# Mutating a minibinder against a YlxR domain-containing protein

The target was a YlxR domain-containing protein.

Target sequence: MTRGGAEKSRNDGPERKCLATGETQPKAGLVRFVLGPDNQVYPDVMGKLPGRGVYISATRSALEQAVKKKLFARGFKAQVAVRDDLADEVERQVLRRTVDLIRLARKSGDAVGGYEKVKDWLDKEEARVLIQASDGSGRGKSKLSTPHRGKYIGCMTADELGMAFGRETVIHAALASGGLSQRVVEEAQRLQGLREMGGIGRTEG

Starting sequence of the 70-residue minibinder: MTKLEKILKFLIQVAQALMGESVPKFSDEEIEKKVEEKSDEEQEKFISELKASYSDADKAYQLVYKFINQ

In silico complex, binder last:
């Protein structure tokens, strides 16, 4: 009998146990951590750093629980150094990665920004992902719809999307299908988890 | 390899993993040479600065970049 928890998908890829929840889940929704010099716990959002890794679900509550309950020492079986603001650093790194992936998609011709270009791609069924700024007006955002069988990203601010497009702000963006857009969706899902459970700490209107 | 060399190489790996090809590459020789220019006391002082920034990748990398290019 399989354990309860989130419903499994056959194609979610390799799984790891979350140190904070104890539940096994796909790696795509987890953040890896390694020990740096002097046993400093360091986030490895790319999964590329050497050494033994432990994994925490990409939610603010799971990360804060791991820090508060000193779970990293148990997971690494060692005395470790952990900053209290670890969850903020993870969010910053995941955000940076998300922005960088959108930039790459733009350079490859697989991303557009701005209402008119996004509407054109949606009308032509060239968009697979609709991205709208979390702080964009509800009225403006209601003018566009997520593509059929597509994905929606709503957890980035206008300033953050602006960084991806070399503009001060961007409210509407879209991605074509492809490997880069799949990676953007995966990173944005982690970013959303790091931001959704932080409702107490949200400052945007 | 000295303590400072290990830390610098680690932080460069972190920066390369997060920022990719835009991060300048430093050879092991460049790093070793720059570290050898500093006294043990200067090295320990800089290690303390880096440790305060370990979990802030941007701040840590800026310190590394400045150290190697000063």
């Amino acid at each position: 009998m399989t354990r309860g928890g989130a419903e499994k998908s056959r194609n979610d890829g390799p799984e790891r146990k979350c140190l904070a929840t104890g539940e096994t889940q796909p790696k795509a929704g987890l953040v890896r951590f390694v020990l740096g010099p002097d046993n400093q716990v360091y986030p490895d959002v790319m999964g590329k750093l050497p050494g033994r890794g432990v994994y925490i679900s990409a939610t603010r509550s799971a990360l804060e629980q791991a820090v508060k309950k000193k779970l990293f020492a148990r997971g690494f079986k060692a005395q470790v150094a952990v900053r209290d603001d670890l969850a903020d650093e993870v969010e910053r790194q995941v955000l940076r990665r998300t922005v960088d992936l959108i930039r790459l998609a733009r350079k490859s011709g697989d991303a557009v920004g701005g209402y008119e270009k996004v509407k054109d791609w949606l009308d032509k069924e060239e968009a697979r992902v609709l991205i709208q700024a979390s702080d964009g007006s509800g009225r403006g955002k209601s003018k566009l719809s997520t593509p059929h069988r597509g994905k929606y990203i709503g957890c980035m601010t206008a300033d953050e999307l602006g960084m991806a497009f070399g503009r001060e702000t961007v409210i509407h963006a879209a991605l074509a299908s492809g490997g880069l857009s799949q990676r953007v969706v995966e990173e944005a899902q982690r970013l959303q988890g790091l931001r959704e459970m932080g409702g107490i700490g949200r400052t945007e209107g | 390899m000295t303590k400072l060399e290990k830390i610098l190489k680690f932080l460069i790996q972190v920066a390369q993993a997060l920022m990719g090809e835009s991060v300048p590459k430093f050879s092991d020789e460049e790093i070793e040479k720059k570290v050898e220019e500093k006294s043990d006391e200067e090295q320990e002082k800089f290690i303390s600065e880096l440790k305060a920034s370990y979990s802030d990748a941007d701040k840590a990398y800026q310190l590394v970049y400045k150290f190697i290019n000063q």

All structures and changes in binding described here were predicted by computer, not measured at the bench.

1. The first mutant, F10W, enlarged an aromatic side chain in the binder's first helix. The starting design had no reliable placement on the target, so F10 had no contacts to compare against. The modelled interface was about as good as before, and the starting design remained the baseline. W10 lay against target residues V34, G36, P37, Y42 and L49. This largely nonpolar patch was a plausible seat for a flat ring, but the larger indole brought no evident advantage.

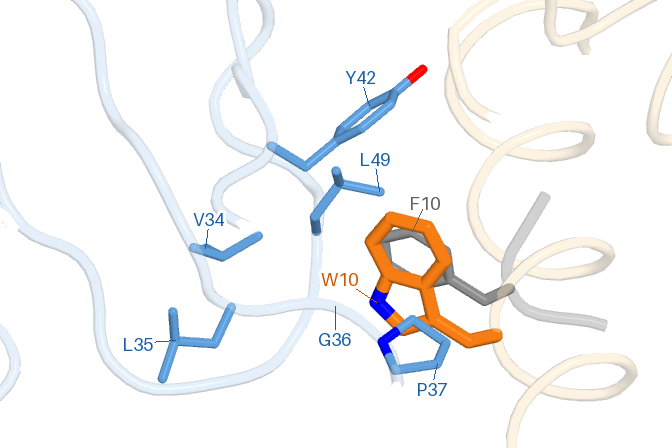
F10W near target V34, G36, P37, Y42 and L49, with the old side chain in gray, the new one in orange and target residues in blue. Throughout, dashed lines are the polar contacts of just the one model drawn; some don't hold up in repeat predictions, and the text doesn't count them.

2. F10Y added a hydroxyl to the same ring, whose partners in the baseline were still undefined. This mutant underperformed in silico and was dropped. It had no dependable pose either, so no contact could account for the result, although a polar tip might be costly on a ring that needs to be buried.

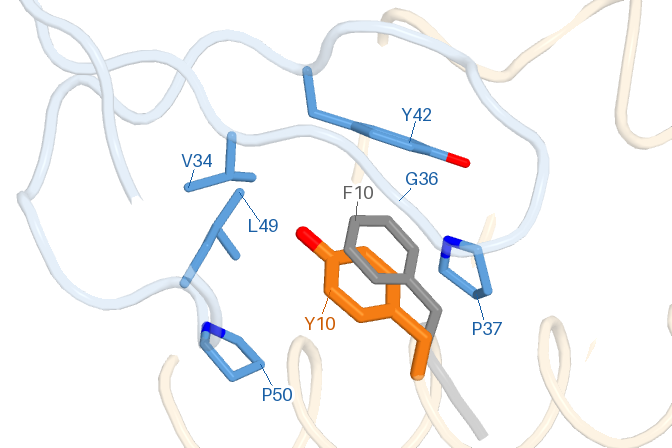
F10Y, with the old binder laid onto the new pose, beside target V34, G36, P37, Y42, L49 and P50.

3. F10A cut the unplaced phenylalanine back to a methyl group. The modelled interface deteriorated, and F10 stayed. The mutant's position on the target was uncertain. Since alanine is very comfortable in a helix, lost nonpolar surface seemed a likelier cause than lost helicity.

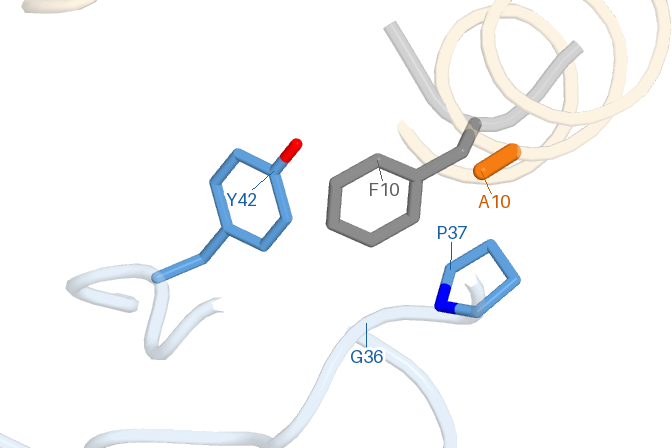
F10A, shown with target G36, P37 and Y42.

4. F10S put a small polar side chain at the same helical position. It too underperformed the baseline in silico and was discarded. Again no trustworthy pose emerged, but taken together, the substitutions suggested that position 10 preferred a large ring without a hydroxyl.

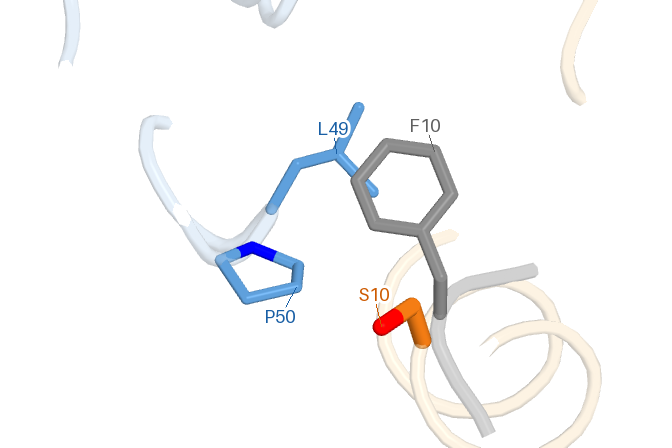
F10S near target L49 and P50, with the old binder superimposed on the new pose.

5. D58E lengthened an acidic side chain in the binder's fourth helix by one methylene. D58 had no assignable partner in the starting design. The mutant performed about the same in silico and was not kept. Its docking remained unresolved, so the result said little about the surroundings of this carboxylate.

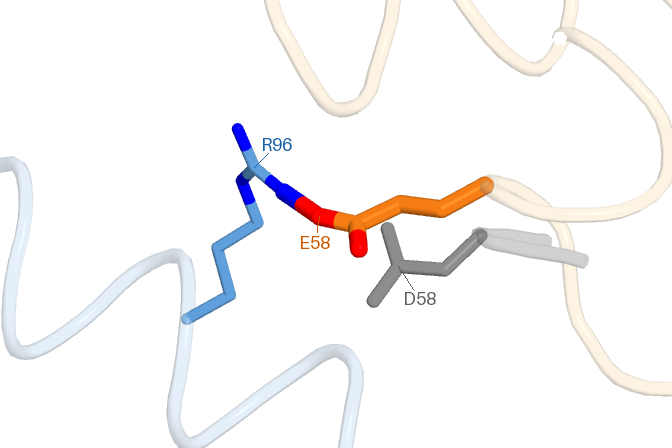
D58E, shown with target R96.

6. D58F replaced that same aspartate with an uncharged aromatic ring. The modelled interface neither improved nor deteriorated appreciably, and the baseline stood. F58 rested against target R96. Aromatic rings often pair well with arginine, but any benefit here may have been offset by giving up the negative charge.

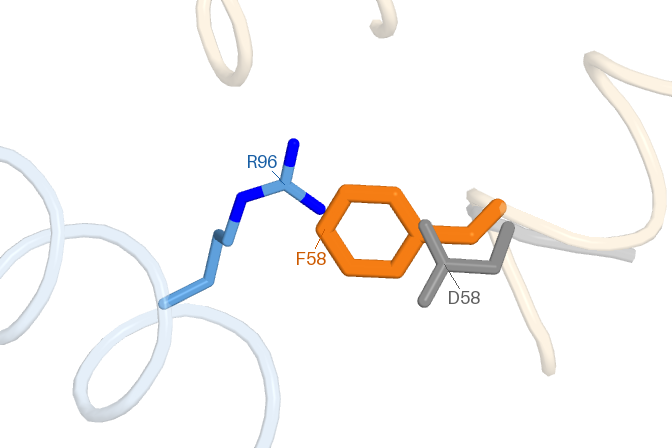
D58F alongside target R96.

7. V14K introduced a long, positively charged side chain one helical turn beyond binder F10, where the valine's contacts were likewise unknown. In silico the mutant underperformed, and V14 was retained. Without a credible pose the reason stayed open, though a charge on the same helical face as F10 might have interrupted a nonpolar surface.

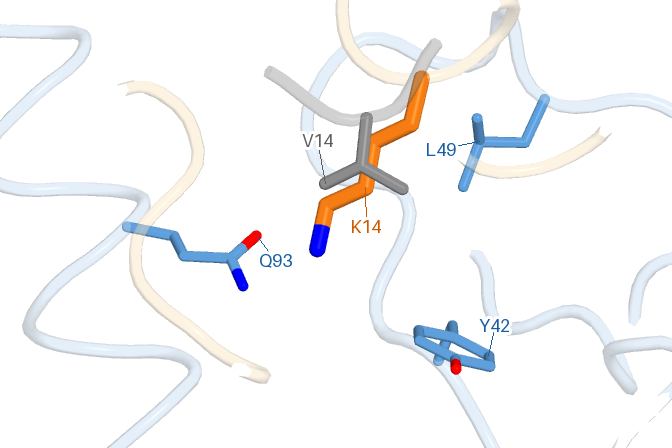
V14K with target Y42, L49 and Q93.

8. S22R placed an arginine in the loop after the binder's first helix, replacing a serine with no established target contact. The modelled interface improved, and this mutant became the baseline. The binder now had a defined position, yet R22 sat close to target R103, a pairing of like charges that should be repulsive. That contact did not explain the gain.

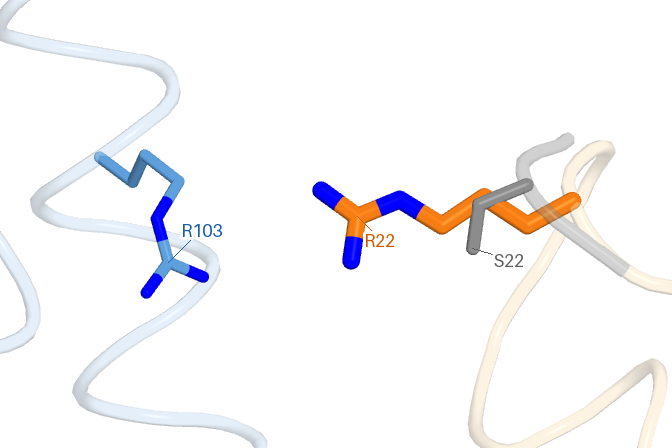
S22R next to target R103.

9. D58E was tried again, now on the S22R baseline, where D58 formed a salt bridge with target R96. This time the mutant underperformed in silico, so the aspartate stayed. E58 kept the salt bridge and also packed against R96, while contacts shifted elsewhere. Binder I7 moved from target D38 to P37, binder V14 reached target Y42, and binder K51 paired with target D38. Meanwhile, binder K6 and F10 lost their respective contacts with target P37 and P50. The longer acid may have preserved its ion pair at the price of nudging the binder into a poorer fit.

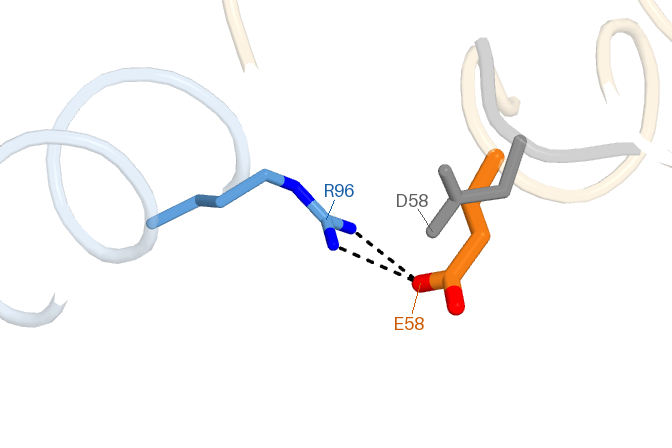
D58E beside target R96.

10. V14L enlarged a first-helix valine that lay against target L49 in the baseline. The modelled interface deteriorated and the mutation was rejected. The binder could no longer be placed with confidence. As both lysine and leucine had fared worse than valine, nonpolar character alone was apparently insufficient, and the site probably called for a compact side chain.

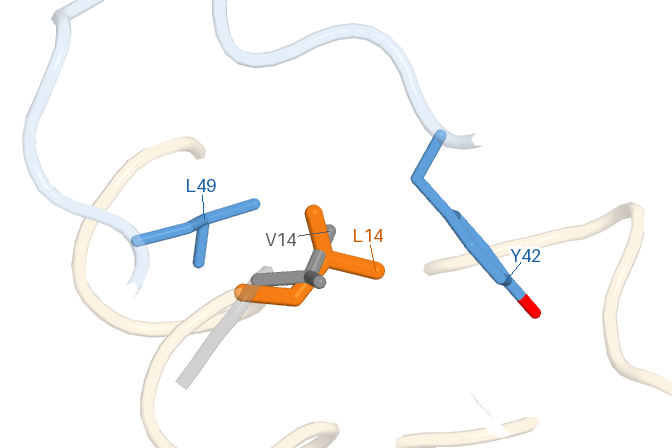
V14L, shown with target Y42 and L49.

11. A57P put a proline near the start of the binder's fourth helix, where the alanine only grazed target E89. The mutant outperformed the baseline in silico by a wide margin, and S22R+A57P was carried forward. P57 packed against target R96. Binder I7, V14 and E21 gained contacts with target P37, Y42 and L104, respectively, while binder Y54 gave up its hydrogen bond to target D38 and its packing on D38 and Q40. Proline is often well tolerated in a helix's first turn, where its missing amide hydrogen matters little. It may have stiffened this junction while offering its ring to R96, although the wider repacking could also have contributed.

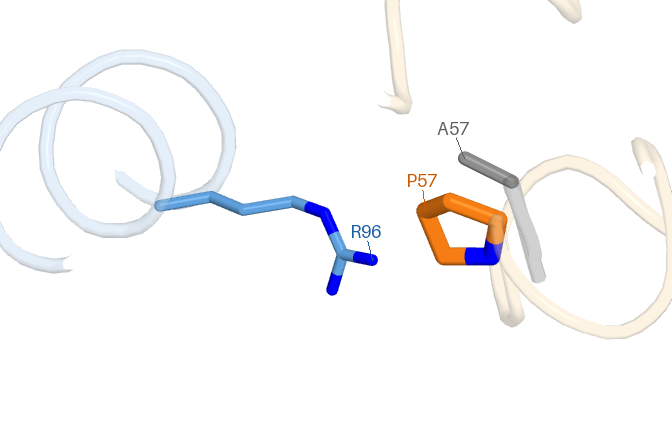
A57P near target R96, with the old binder overlaid on the new pose.

12. M19V shortened a residue at the end of the first helix, where methionine made only glancing contact with target R96 and D100. The modelled interface held roughly level, and M19 was kept. V19 made a backbone hydrogen bond to target R96, and binder E21 picked up a contact with target M46. A backbone bond does not require a particular side chain, and the side chain here seemed to contribute little in either form.

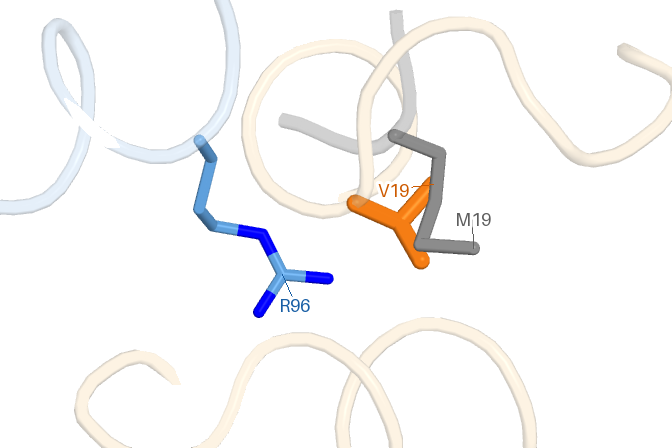
M19V, shown with target R96.

13. F10Y was revisited on the S22R+A57P baseline, in which F10 nestled among target V34, G36, P37, Y42 and P50. The modelled interface deteriorated sharply, and the phenylalanine remained. Y10 kept most of those neighbours and formed a hydrogen bond to the backbone of target P50, but it no longer packed against V34. Binder E21 also lost touch with target L104. The new bond probably failed to repay the cost of stripping water from the hydroxyl and reseating the ring, which would also fit tyrosine's earlier result.

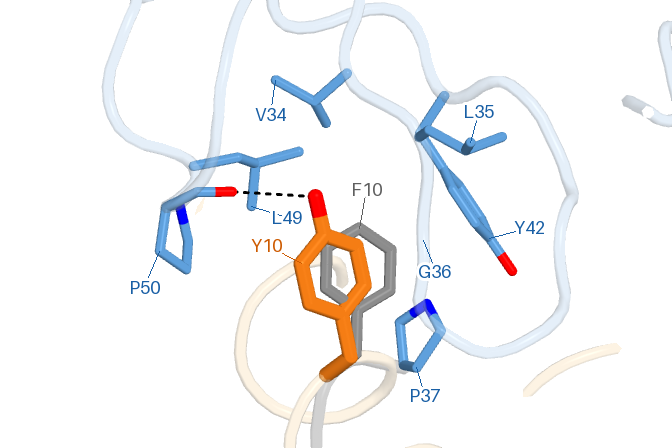
F10Y among target V34, G36, P37, Y42, L49 and P50.

14. S55D added a negative charge to the loop between the binder's third and fourth helices, where serine had no persistent contact with the target. This mutant outperformed the baseline in silico and replaced it. D55 formed salt bridges with target R83 and R92. Its binder neighbour Y54 gained packing against target Y42 and E89, plus a hydrogen bond to E89, while binder V14 lost contact with Y42. The likely explanation was that an idle loop position now complemented two basic residues, perhaps helping to seat Y54 as well.

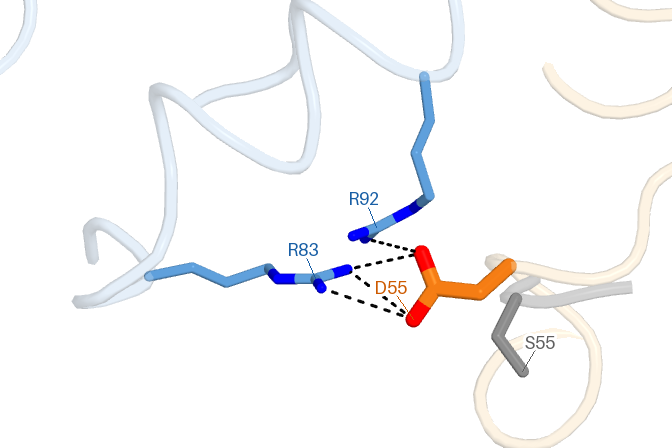
S55D with target R83 and R92.

15. E21Q removed a charge from the loop after the first helix while nearly preserving the side chain's shape. E21 had formed salt bridges with target R97 and R183 and leaned on target L104. The modelled interface deteriorated, and the mutation was not adopted. Q21 made neither salt bridge and only brushed L104, although binder V14 regained its contact with target Y42. Because the two side chains are so similar in size, the lost charge was the most probable cause.

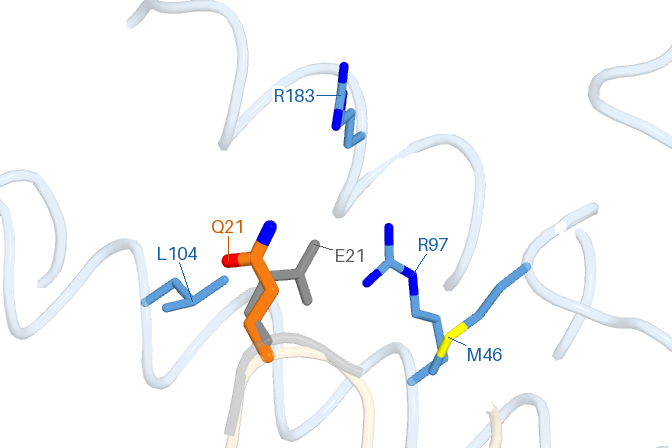
E21Q near target M46, R97, L104 and R183.

The best design overall was S22R+A57P+S55D, which far outperformed the starting design in silico and had a confidently predicted interface.

Final sequence: MTKLEKILKFLIQVAQALMGERVPKFSDEEIEKKVEEKSDEEQEKFISELKASYDDPDKAYQLVYKFINQ

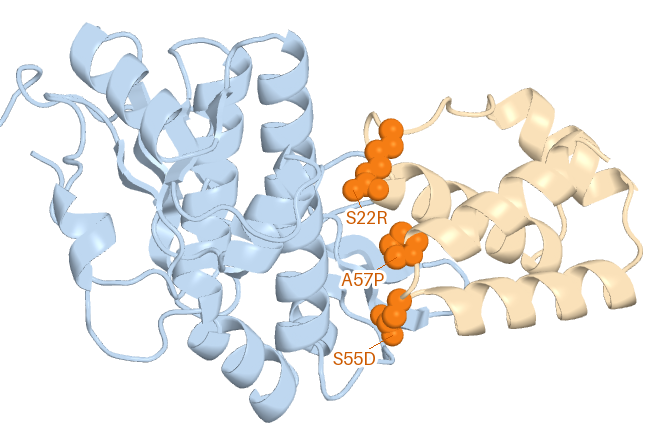
The whole final complex, with the target in pale blue, the binder in pale orange and the side chains introduced by S22R+A57P+S55D as orange spheres.

The predictions favored a binder that served two kinds of surface on this target. The first was the largely nonpolar patch of target V34, G36, P37, Y42, L49 and P50, covered by the binder's first helix. Binder F10 sat at its centre and V14 lay against L49, with K6, I7, L11 and Q13 packing around them. Position 10 did best with a large hydrophobic ring, either phenylalanine or, in the starting design, tryptophan. Position 14 did best with the compact valine.

The second surface was rich in arginine, and there the predictions favored well-placed acids: binder E21 against target R97 and R183, binder D55 against target R83 and R92, and the short binder D58 against target R96. Proline was strongly preferred to alanine at binder position 57, also against R96. Binder R22 was the exception to the acidic pattern. In the final model it formed a salt bridge with target D100 but remained near target R96 and R103, so the basis of its benefit was uncertain. Binder L18 (against target Q93 and R96), K51 (target D38) and Y54 (target Y42, E89 and Q93) completed the interface, though no mutation tested them.

For predicted binding, the changes to avoid were a small or hydroxyl-bearing residue at binder position 10, a larger or charged one at 14, loss of the charge at 21, and a longer acid at 58 once its salt bridge was established. An added hydrogen bond or packing contact did not by itself make a better design, particularly when the seating of the ring at position 10 was disturbed.